Mutating a minibinder against a winged helix-turn-helix domain

The target is a winged helix-turn-helix domain-containing protein from Thiorhodococcus minor, possibly a single domain of it: MNDYRLSHAELAELRAAHHRVREIGEAHRINAVILLGPGRWARDVADALLLDPETVRSDFKRHKKGGLDDLLRMSDIGSEDLLDSTQLRALDARLQSTVYPTAADVARYVEQTWGVRYTPSGMTALLHRLG

The starting binder has 68 residues: DQFVQDLKNIIKFYKRKLKMAEKAGDKSAKSIRLIKFLKMVIKKLKKYLKRAEKEAAEEKKRTGGSPN

A model of the two together, with the target as the first chain:
């Protein structure tokens, strides 16, 4: 059973939000939910958007639970990796060659490079996972 | 088909971002990586779009839609 369906009204709201956002990362998250909402497979949507299927499912669940605010959430917790394995390896290589004083500085670099927004605490958690 | 239209609109969005990044002329590693990311997403979305367009056309024929 596929739990990934949105109403026409919900999809219309997401399309409107897409027009308002300026950051690639925000739009990327909205796009994942828009494409999944008609009942498509998370694997297909994730492949097209260079995401893990788990990330696509999590984005959908956040939207379903708390709407656009949760989907575009600027919370201190990054619950999933928003970067794929290739992007994570690129970030790791960057960190070996460049000193950033704070996790917020790293988060800014990540947002500028891939359009993915992390809070400072979410970036701290990611950096711990990278080792 | 609304799904097809959504795909087309999303592809246009990434194409605009790609053009902006290329026009900026920034030769940094981060700009190069962003451009590669955008190009790959566009490529993958176009493939998905072709599949979706084929499915929509076949659905139109099966449901008795006008062939013209």
């Amino acid at each position: 059973m596929n739990d990934y369906r949105l109403s026409h009204a919900e999809l219309a709201e997401l399309r409107a939000a897409h027009h308002r956002v300026r950051e690639i990362g925000e739009a990327h998250r909205i796009n994942a939910v828009i494409l999944l909402g008609p009942g498509r497979w998370a694997r297909d949507v994730a492949d097209a958007l260079l995401l893990d299927p788990e990330t696509v499912r999590s984005d959908f669940k956040r939207h379903k639970k708390g709407g656009l605010d949760d989907l575009l959430r600027m919370s201190d917790i990054g619950s999933e990796d928003l970067l794929d394995s290739t992007q994570l390896r690129a970030l790791d290589a960057r960190l070996q060659s460049t000193v950033y004083p704070t996790a917020a500085d790293v988060a800014r670099y990540v947002e500028q490079t891939w359009g993915v927004r992390y809070t400072p605490s979410g970036m701290t958690a990611l950096l711990h996972r990278l080792g | 088909d609304q799904f097809v239209q959504d795909l087309k609109n999303i592809i246009k969005f990434y194409k605009r971002k790609l053009k902006m990044a290329e026009k900026a002329g920034d030769k940094s590693a981060k700009s190069i990586r962003l451009i590669k990311f955008l190009k790959m997403v566009i490529k993958k979305l176009k493939k998905y779009l072709k599949r979706a367009e084929k499915e929509a056309a076949e659905e139109k024929k099966r449901t008795g839609g006008s062939p013209n």

The binder lays two helices across the site. Helix 1 meets the target's Arg15, His18, Ile24, Ala27, His28, Asn31, Ile34 and Leu35, while helix 2 mainly covers the target's Asp44, Asp47, Ala48, Leu49 and Leu50. The target's Arg40 sits in a loop within reach of both. All structures and outcomes here are computed, not measured, so real binding may differ. Each candidate mutates the binder and is compared with the baseline, the best design up to that point.

1. Asp6→His, Arg51→Gln and Glu55→Ile together score far below the baseline. On helix 1, His6 trades a salt bridge with the target's Arg15 for a hydrogen bond, and binder Gln2 also loses that arginine. On helix 2, the salt bridges from position 51 to target Asp44 and from 55 to target Arg40 vanish. Losing so much charge pairing probably hurts, though the mutations may not contribute equally.

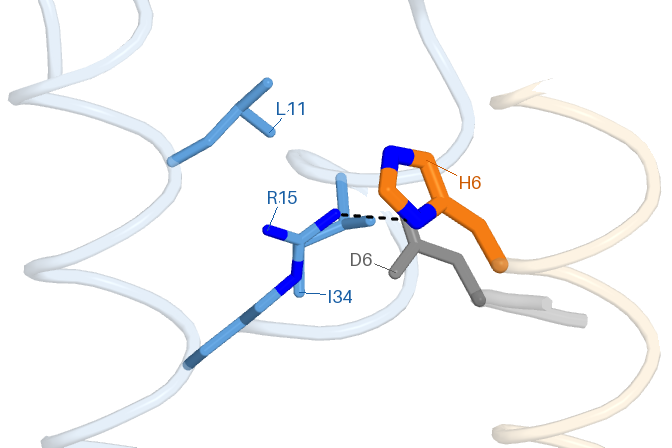
Asp6→His near target Leu11, Arg15 and Ile34, with the old side chain gray, the new one orange and target residues blue. Dashes in these pictures mark polar contacts in a single prediction; only those that persist from model to model count as bonds in the text.

2. With Ile10→Arg, Phe37→His and Val41→Arg, the candidate is strongly disfavored by the calculation. Ile10 had rested on target Asn31 and Leu35, Phe37 on target His28 and Leu50, and Val41 on target Leu49 and Leu50. The mutant cannot be placed with confidence, so its contacts are unknown. Polar and charged groups are likely poor partners for these leucines.

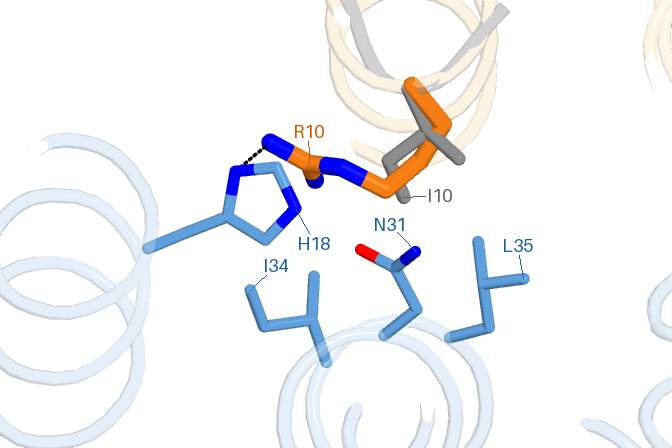
Ile10→Arg beside target Asn31, Ile34 and Leu35.

3. Phe13→Leu plus Leu45→Pro scores well below the baseline. Leu13 keeps the target's His18 but no longer reaches its Ala27. Pro45 only grazes target Ala48, whereas leucine packed against both Ala48 and Leu49, and the binder shifts on the site. Proline lacks a backbone NH and may distort helix 2.

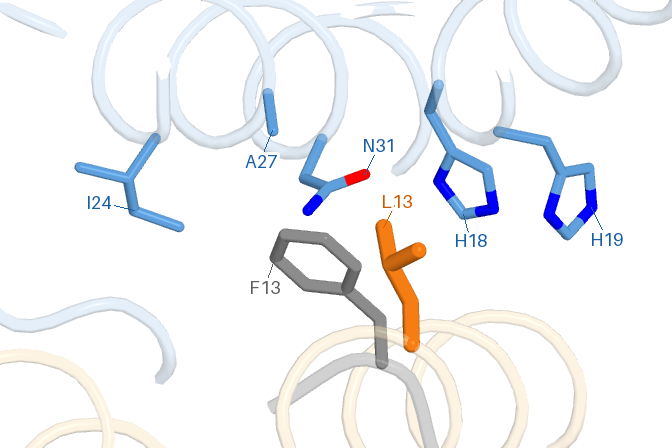
Phe13→Leu with target His18, Ile24 and Ala27.

4. The calculation heavily disfavors Val41→Thr, Leu45→Ile and Tyr48→His. Thr41 puts a hydroxyl where valine packed against target Leu49 and Leu50, and hardly touches them, while Ile45 keeps its old partners. His48 hydrogen-bonds to target Asp47 but gives up the tyrosine's packing on target Asp44 and Val45, and binder Arg51 loses its salt bridge. Looser packing along helix 2 is a plausible cause.

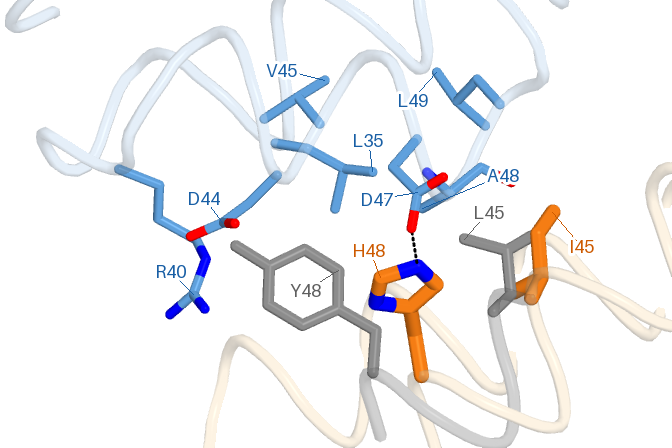
Tyr48→His and Leu45→Ile facing target Asp44, Val45, Asp47, Ala48 and Leu49.

5. Ile10→Met with Phe37→Trp scores above the baseline. The longer, flexible Met10 keeps target Asn31 and Leu35 and adds Ile34. The broader ring of Trp37 keeps target His28 and Leu50 and adds Ile24. Both cover more nonpolar surface, so either or both could account for the gain, and both are carried forward.

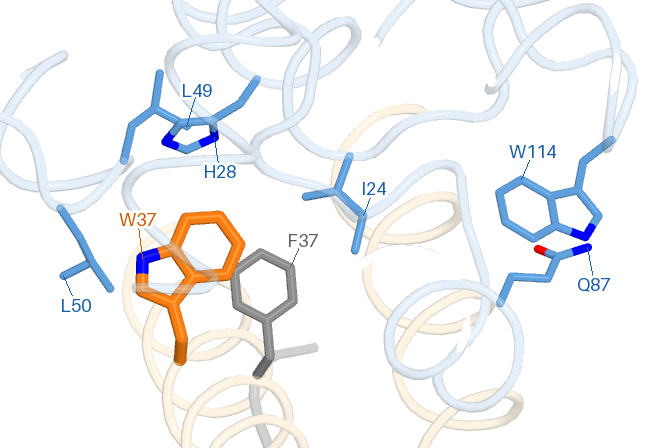
Trp37, replacing Phe37, near target Ile24, His28 and Leu50.

6. Next come Phe3→Met, Met40→Phe and Lys44→Glu, which score below the baseline. Met3 retains target Arg40 but loses Leu35 and Pro38, which the ring had covered. Phe40 only brushes target Leu50, where methionine had packed. Glu44 loses that leucine and the salt bridge to target Asp47, and its negative charge probably suits this acidic spot poorly.

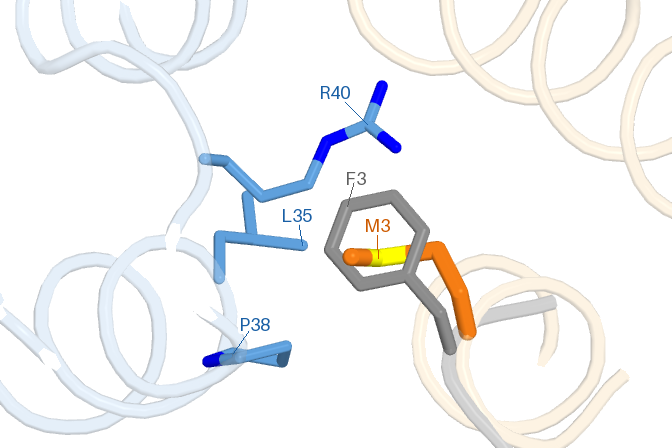
Phe3→Met by target Leu35, Pro38 and Arg40, with the old binder overlaid on the new pose.

7. The pair Met10→Val and Lys17→Arg is disfavored by the calculation. Valine is apparently too short to reach the target's Ile34 and Leu35, and keeps only Asn31. Arg17 still lies against target Ile24 but lacks the hydrogen bond that lysine makes to the backbone of target Arg22. Some extra packing elsewhere does not seem to compensate.

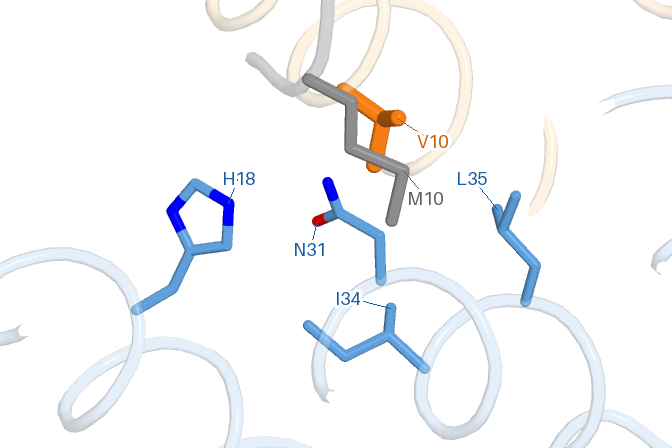
Met10→Val opposite target Asn31, Ile34 and Leu35.

8. Combining Phe3→Tyr, Val41→Leu and Glu55→Leu gives a candidate that scores above the baseline. Tyr3 holds target Leu35 and Arg40 but drops Pro38. The longer Leu41 adds target His28 to Leu49 and Leu50, and binder Leu38 now meets target Ile24, although some packing elsewhere is lost. Leu55 abandons the salt bridge with target Arg40, so that pair looks dispensable. Better filling at position 41 may explain the gain, and all three mutations enter the baseline.

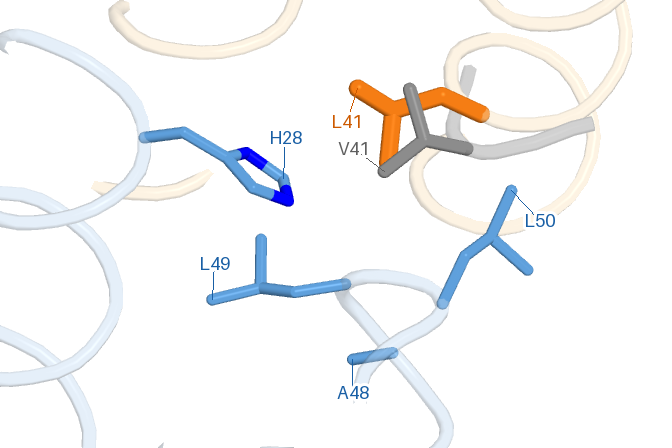
Val41→Leu among target His28, Ala48, Leu49 and Leu50.

9. Asn9→Asp, Glu22→Ile and Leu55→Glu score about level with the baseline, which is kept. Asp9 skims the target's His18, as asparagine did, and now His19 too. Positions 22 and 55 have no lasting target contact before or after, so restoring Glu55 does not restore its salt bridge. These positions appear peripheral.

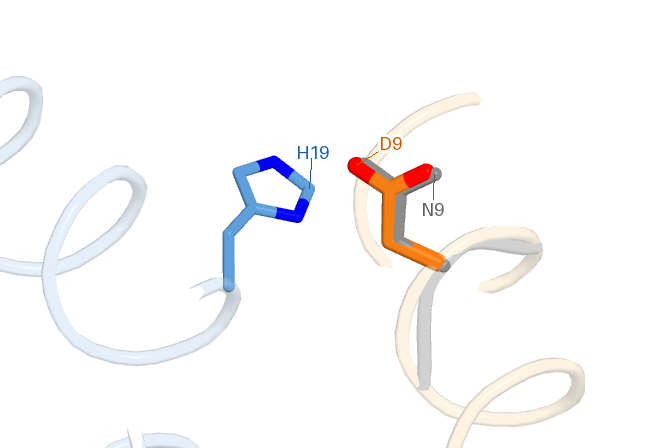
Asn9→Asp next to target His19.

10. The calculation disfavors Tyr3→Phe together with Leu7→Ile. Phe3 regains target Pro38, and position 7 only grazes target Leu35 with either side chain. Helix 2 gains some packing, but binder Tyr48 loses its hydrogen bond and packing with target Asp47, and binder Lys44 stops packing there too. That indirect loss may matter more than the local changes.

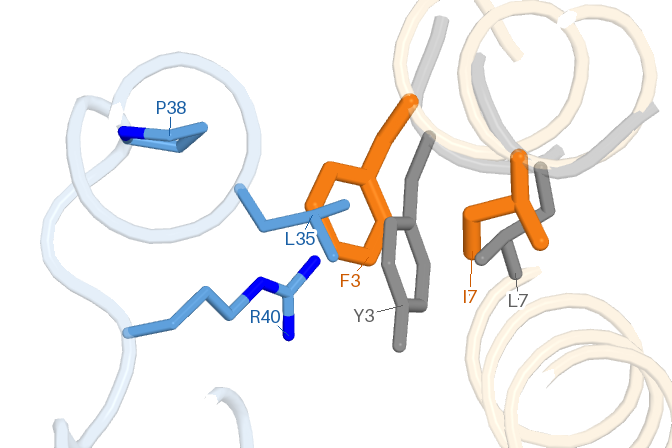
Tyr3→Phe and Leu7→Ile near target Leu35, Pro38 and Arg40.

11. Asp1→Ser, Gly65→Ile and Asn68→Asp are favored by the calculation. All three lie in the loops at the binder's ends, and none has a stable contact with the target before or after. The contacts therefore do not explain the gain. This candidate becomes the baseline.

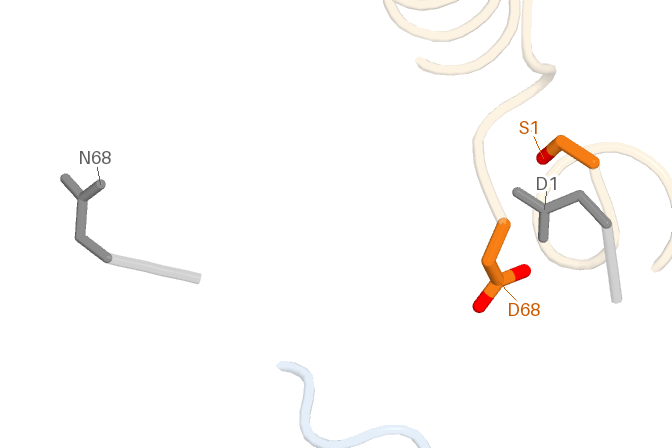
Asp1→Ser and Asn68→Asp, with no target residue close enough to draw.

12. A candidate carrying Asp6→Glu and Tyr48→Lys scores below the baseline. Glu6 preserves the salt bridge to target Arg15 and the packing on Ile34. Lys48 still lies on target Asp47 and Ala48, and replaces tyrosine's hydrogen bond to Asp47 with a salt bridge. The contacts give no clear reason for the drop, though these flexible side chains may be costlier to hold in place.

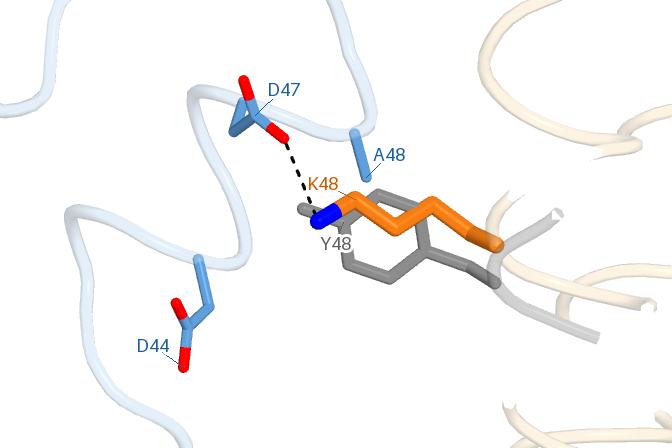
Tyr48→Lys alongside target Asp44, Asp47 and Ala48.

13. Tyr3→Asp, Phe13→Met and Tyr48→Asn come out disfavored. Asp3 forms a salt bridge with target Arg40 but leaves Leu35. Met13 keeps target His18 and Ala27 and loses Ile24, which Phe13 reaches in this baseline. The short Asn48 loses target Asp47 and scarcely meets Ala48. A new charge pair seems a poor exchange for the packing of these rings.

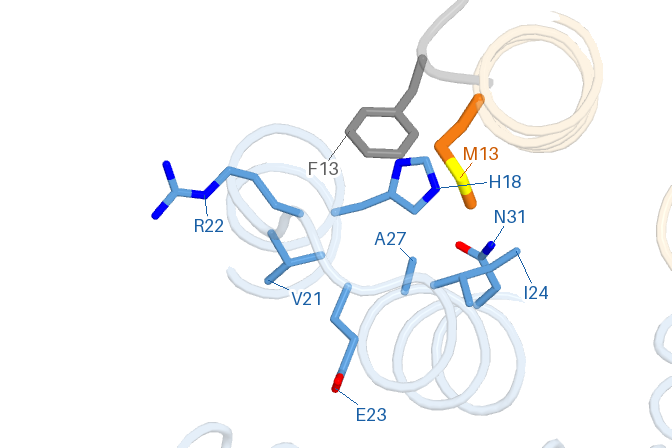
Phe13→Met near target His18, Ile24 and Ala27.

14. With Tyr14→Arg, Lys30→Ala and Arg33→His, the design scores far below the baseline. On helix 1, Tyr14 hydrogen-bonds to both His28 and Asn31 of the target, whereas arginine keeps only His28. Binder Lys17 and Leu34 also come off target Ile24. Positions 30 and 33 have no consistent target contact either way, which makes position 14 the likeliest cause.

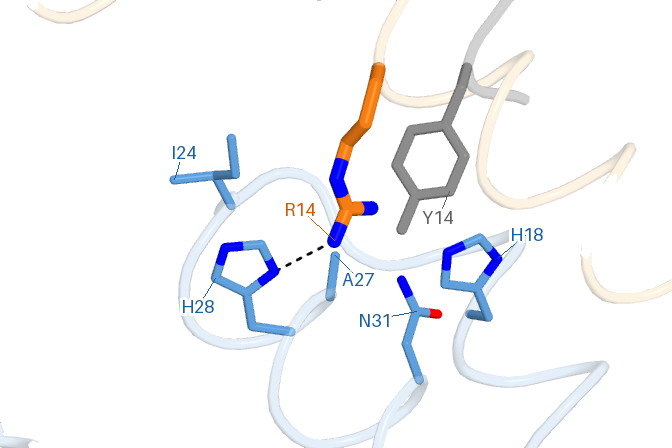
Tyr14→Arg facing target Ile24, His28 and Asn31.

15. Lys30→Arg and Met40→Lys, both on helix 2, score roughly even with the baseline and are not kept. Arg30 newly reaches target Asp84, outside the main site. Lys40 packs against target Leu50, presumably through its hydrocarbon stem, where methionine by now makes only glancing contact. Added contacts at the rim evidently need not improve the prediction.

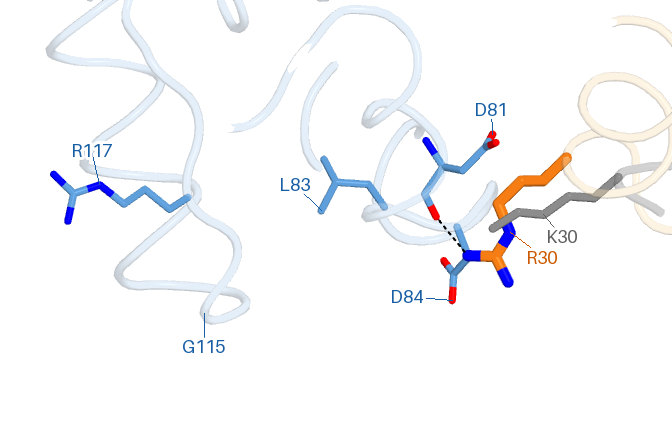
Lys30→Arg near target Asp81, Leu83 and Asp84.

16. Tyr14→His paired with Leu41→Ile scores below the baseline. The shorter His14 only brushes target His28 and Asn31, without tyrosine's hydrogen bonds. Ile41, branched closer to the backbone, keeps target Leu49 and Leu50 but misses His28. Binder Leu38 and Leu45 lose packing as well. Both mutations withdraw from target His28, suggesting that reaching it matters.

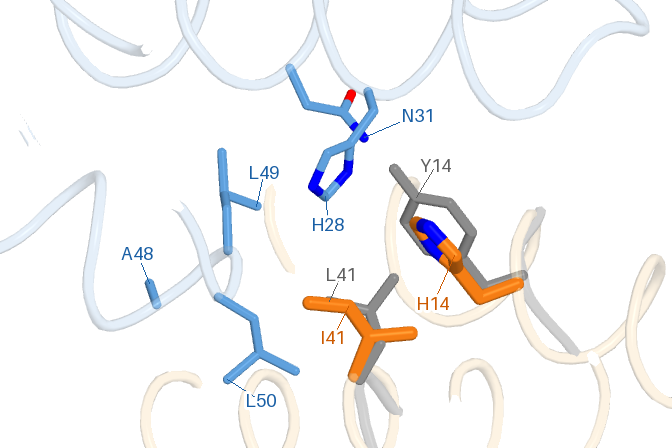
Leu41→Ile and Tyr14→His by target His28, Asn31, Leu49 and Leu50, with the old binder overlaid on the new pose.

17. Arg33→Lys, Leu41→Phe and Tyr48→Phe are strongly disfavored by the calculation. Position 33 stays clear of the target, and Phe41 touches the same residues as leucine. Phe48 keeps its packing but has no hydroxyl to bond with target Asp47, and binder Leu45 leaves target Ala48. The missing hydroxyl or crowding at position 41 could be responsible, but the contacts hardly explain so large a drop.

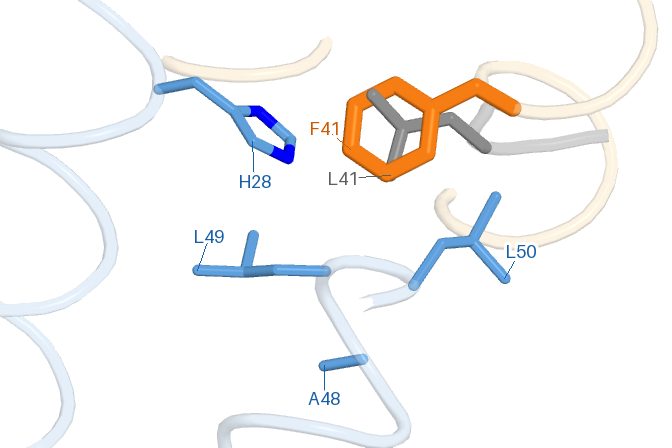
Leu41→Phe among target His28, Ala48, Leu49 and Leu50.

18. Asp6→Glu, Tyr14→His and Leu45→His score far below the baseline. No reliable placement emerges, so the fate of the contacts from Asp6 to target Arg15, Tyr14 to target His28 and Asn31, and Leu45 to target Ala48 is unknown. Glu6 and His14 each appeared in earlier, milder losses. Their combination, or a polar His45 against a nonpolar surface, may explain this one.

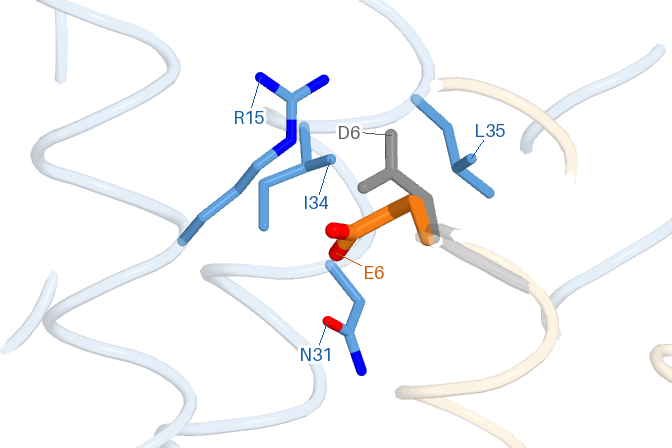
Asp6→Glu near target Arg15 and Ile34, with the variant overlaid on the earlier design's pose.

19. The calculation disfavors Phe13→Tyr with Tyr48→Gln. Tyr13 keeps target His18 and Ala27 and gains a hydrogen bond to the backbone of target Val21, but loses Ile24. Gln48 loses target Asp47 and makes only slight contact with Ala48. The new bond apparently fails to repay these losses.

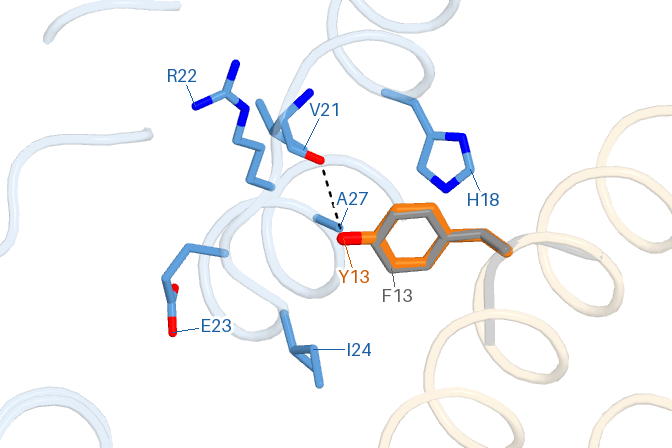
Phe13→Tyr by target His18, Val21, Ile24 and Ala27, with the old binder overlaid on the new pose.

The best design overall is candidate 11, which scores far above the start and has a confidently predicted interface. It carries Asp1→Ser, Phe3→Tyr, Ile10→Met, Phe37→Trp, Val41→Leu, Glu55→Leu, Gly65→Ile and Asn68→Asp: SQYVQDLKNMIKFYKRKLKMAEKAGDKSAKSIRLIKWLKMLIKKLKKYLKRAEKLAAEEKKRTGISPD

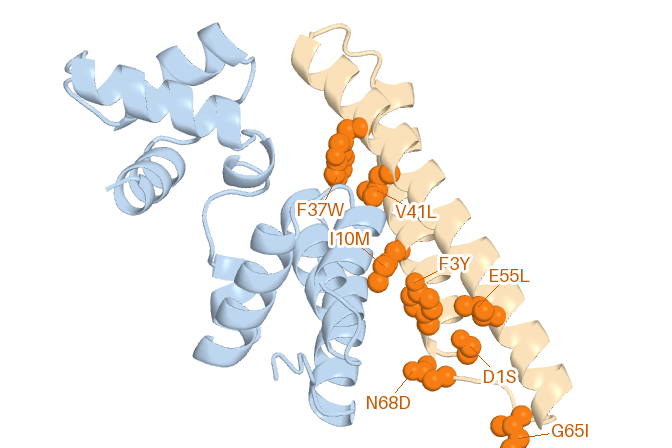
The whole final complex, target pale blue and binder pale orange, with side chains that differ from the start as orange spheres.

What does this target want? Every candidate changed several residues, so preferences at single positions are inferences. The predictions favor nonpolar side chains long enough to span the site: Met10 over target Ile34 and Leu35, Phe13 across target His18, Ile24 and Ala27, Trp37 on target Ile24 and His28, Leu41 between target His28, Leu49 and Leu50, and Leu45 on target Ala48.

Around that core they favor tyrosines, with Tyr3 packing on target Leu35 and Arg40, Tyr14 hydrogen-bonding to target His28 and Asn31, and Tyr48 to target Asp47. They also favor Asp6 opposite target Arg15, Lys44 opposite target Asp47, and Lys17 at the backbone of target Arg22. Binder positions 9, 22, 30, 40 and 55 look more tolerant.

The predictions argue against polar residues at binder positions 10, 37, 41 and 45, proline within helix 2, an acid at 44, and replacing the rings at 13, 14 and 48, even when the substitute offers a new hydrogen bond or salt bridge.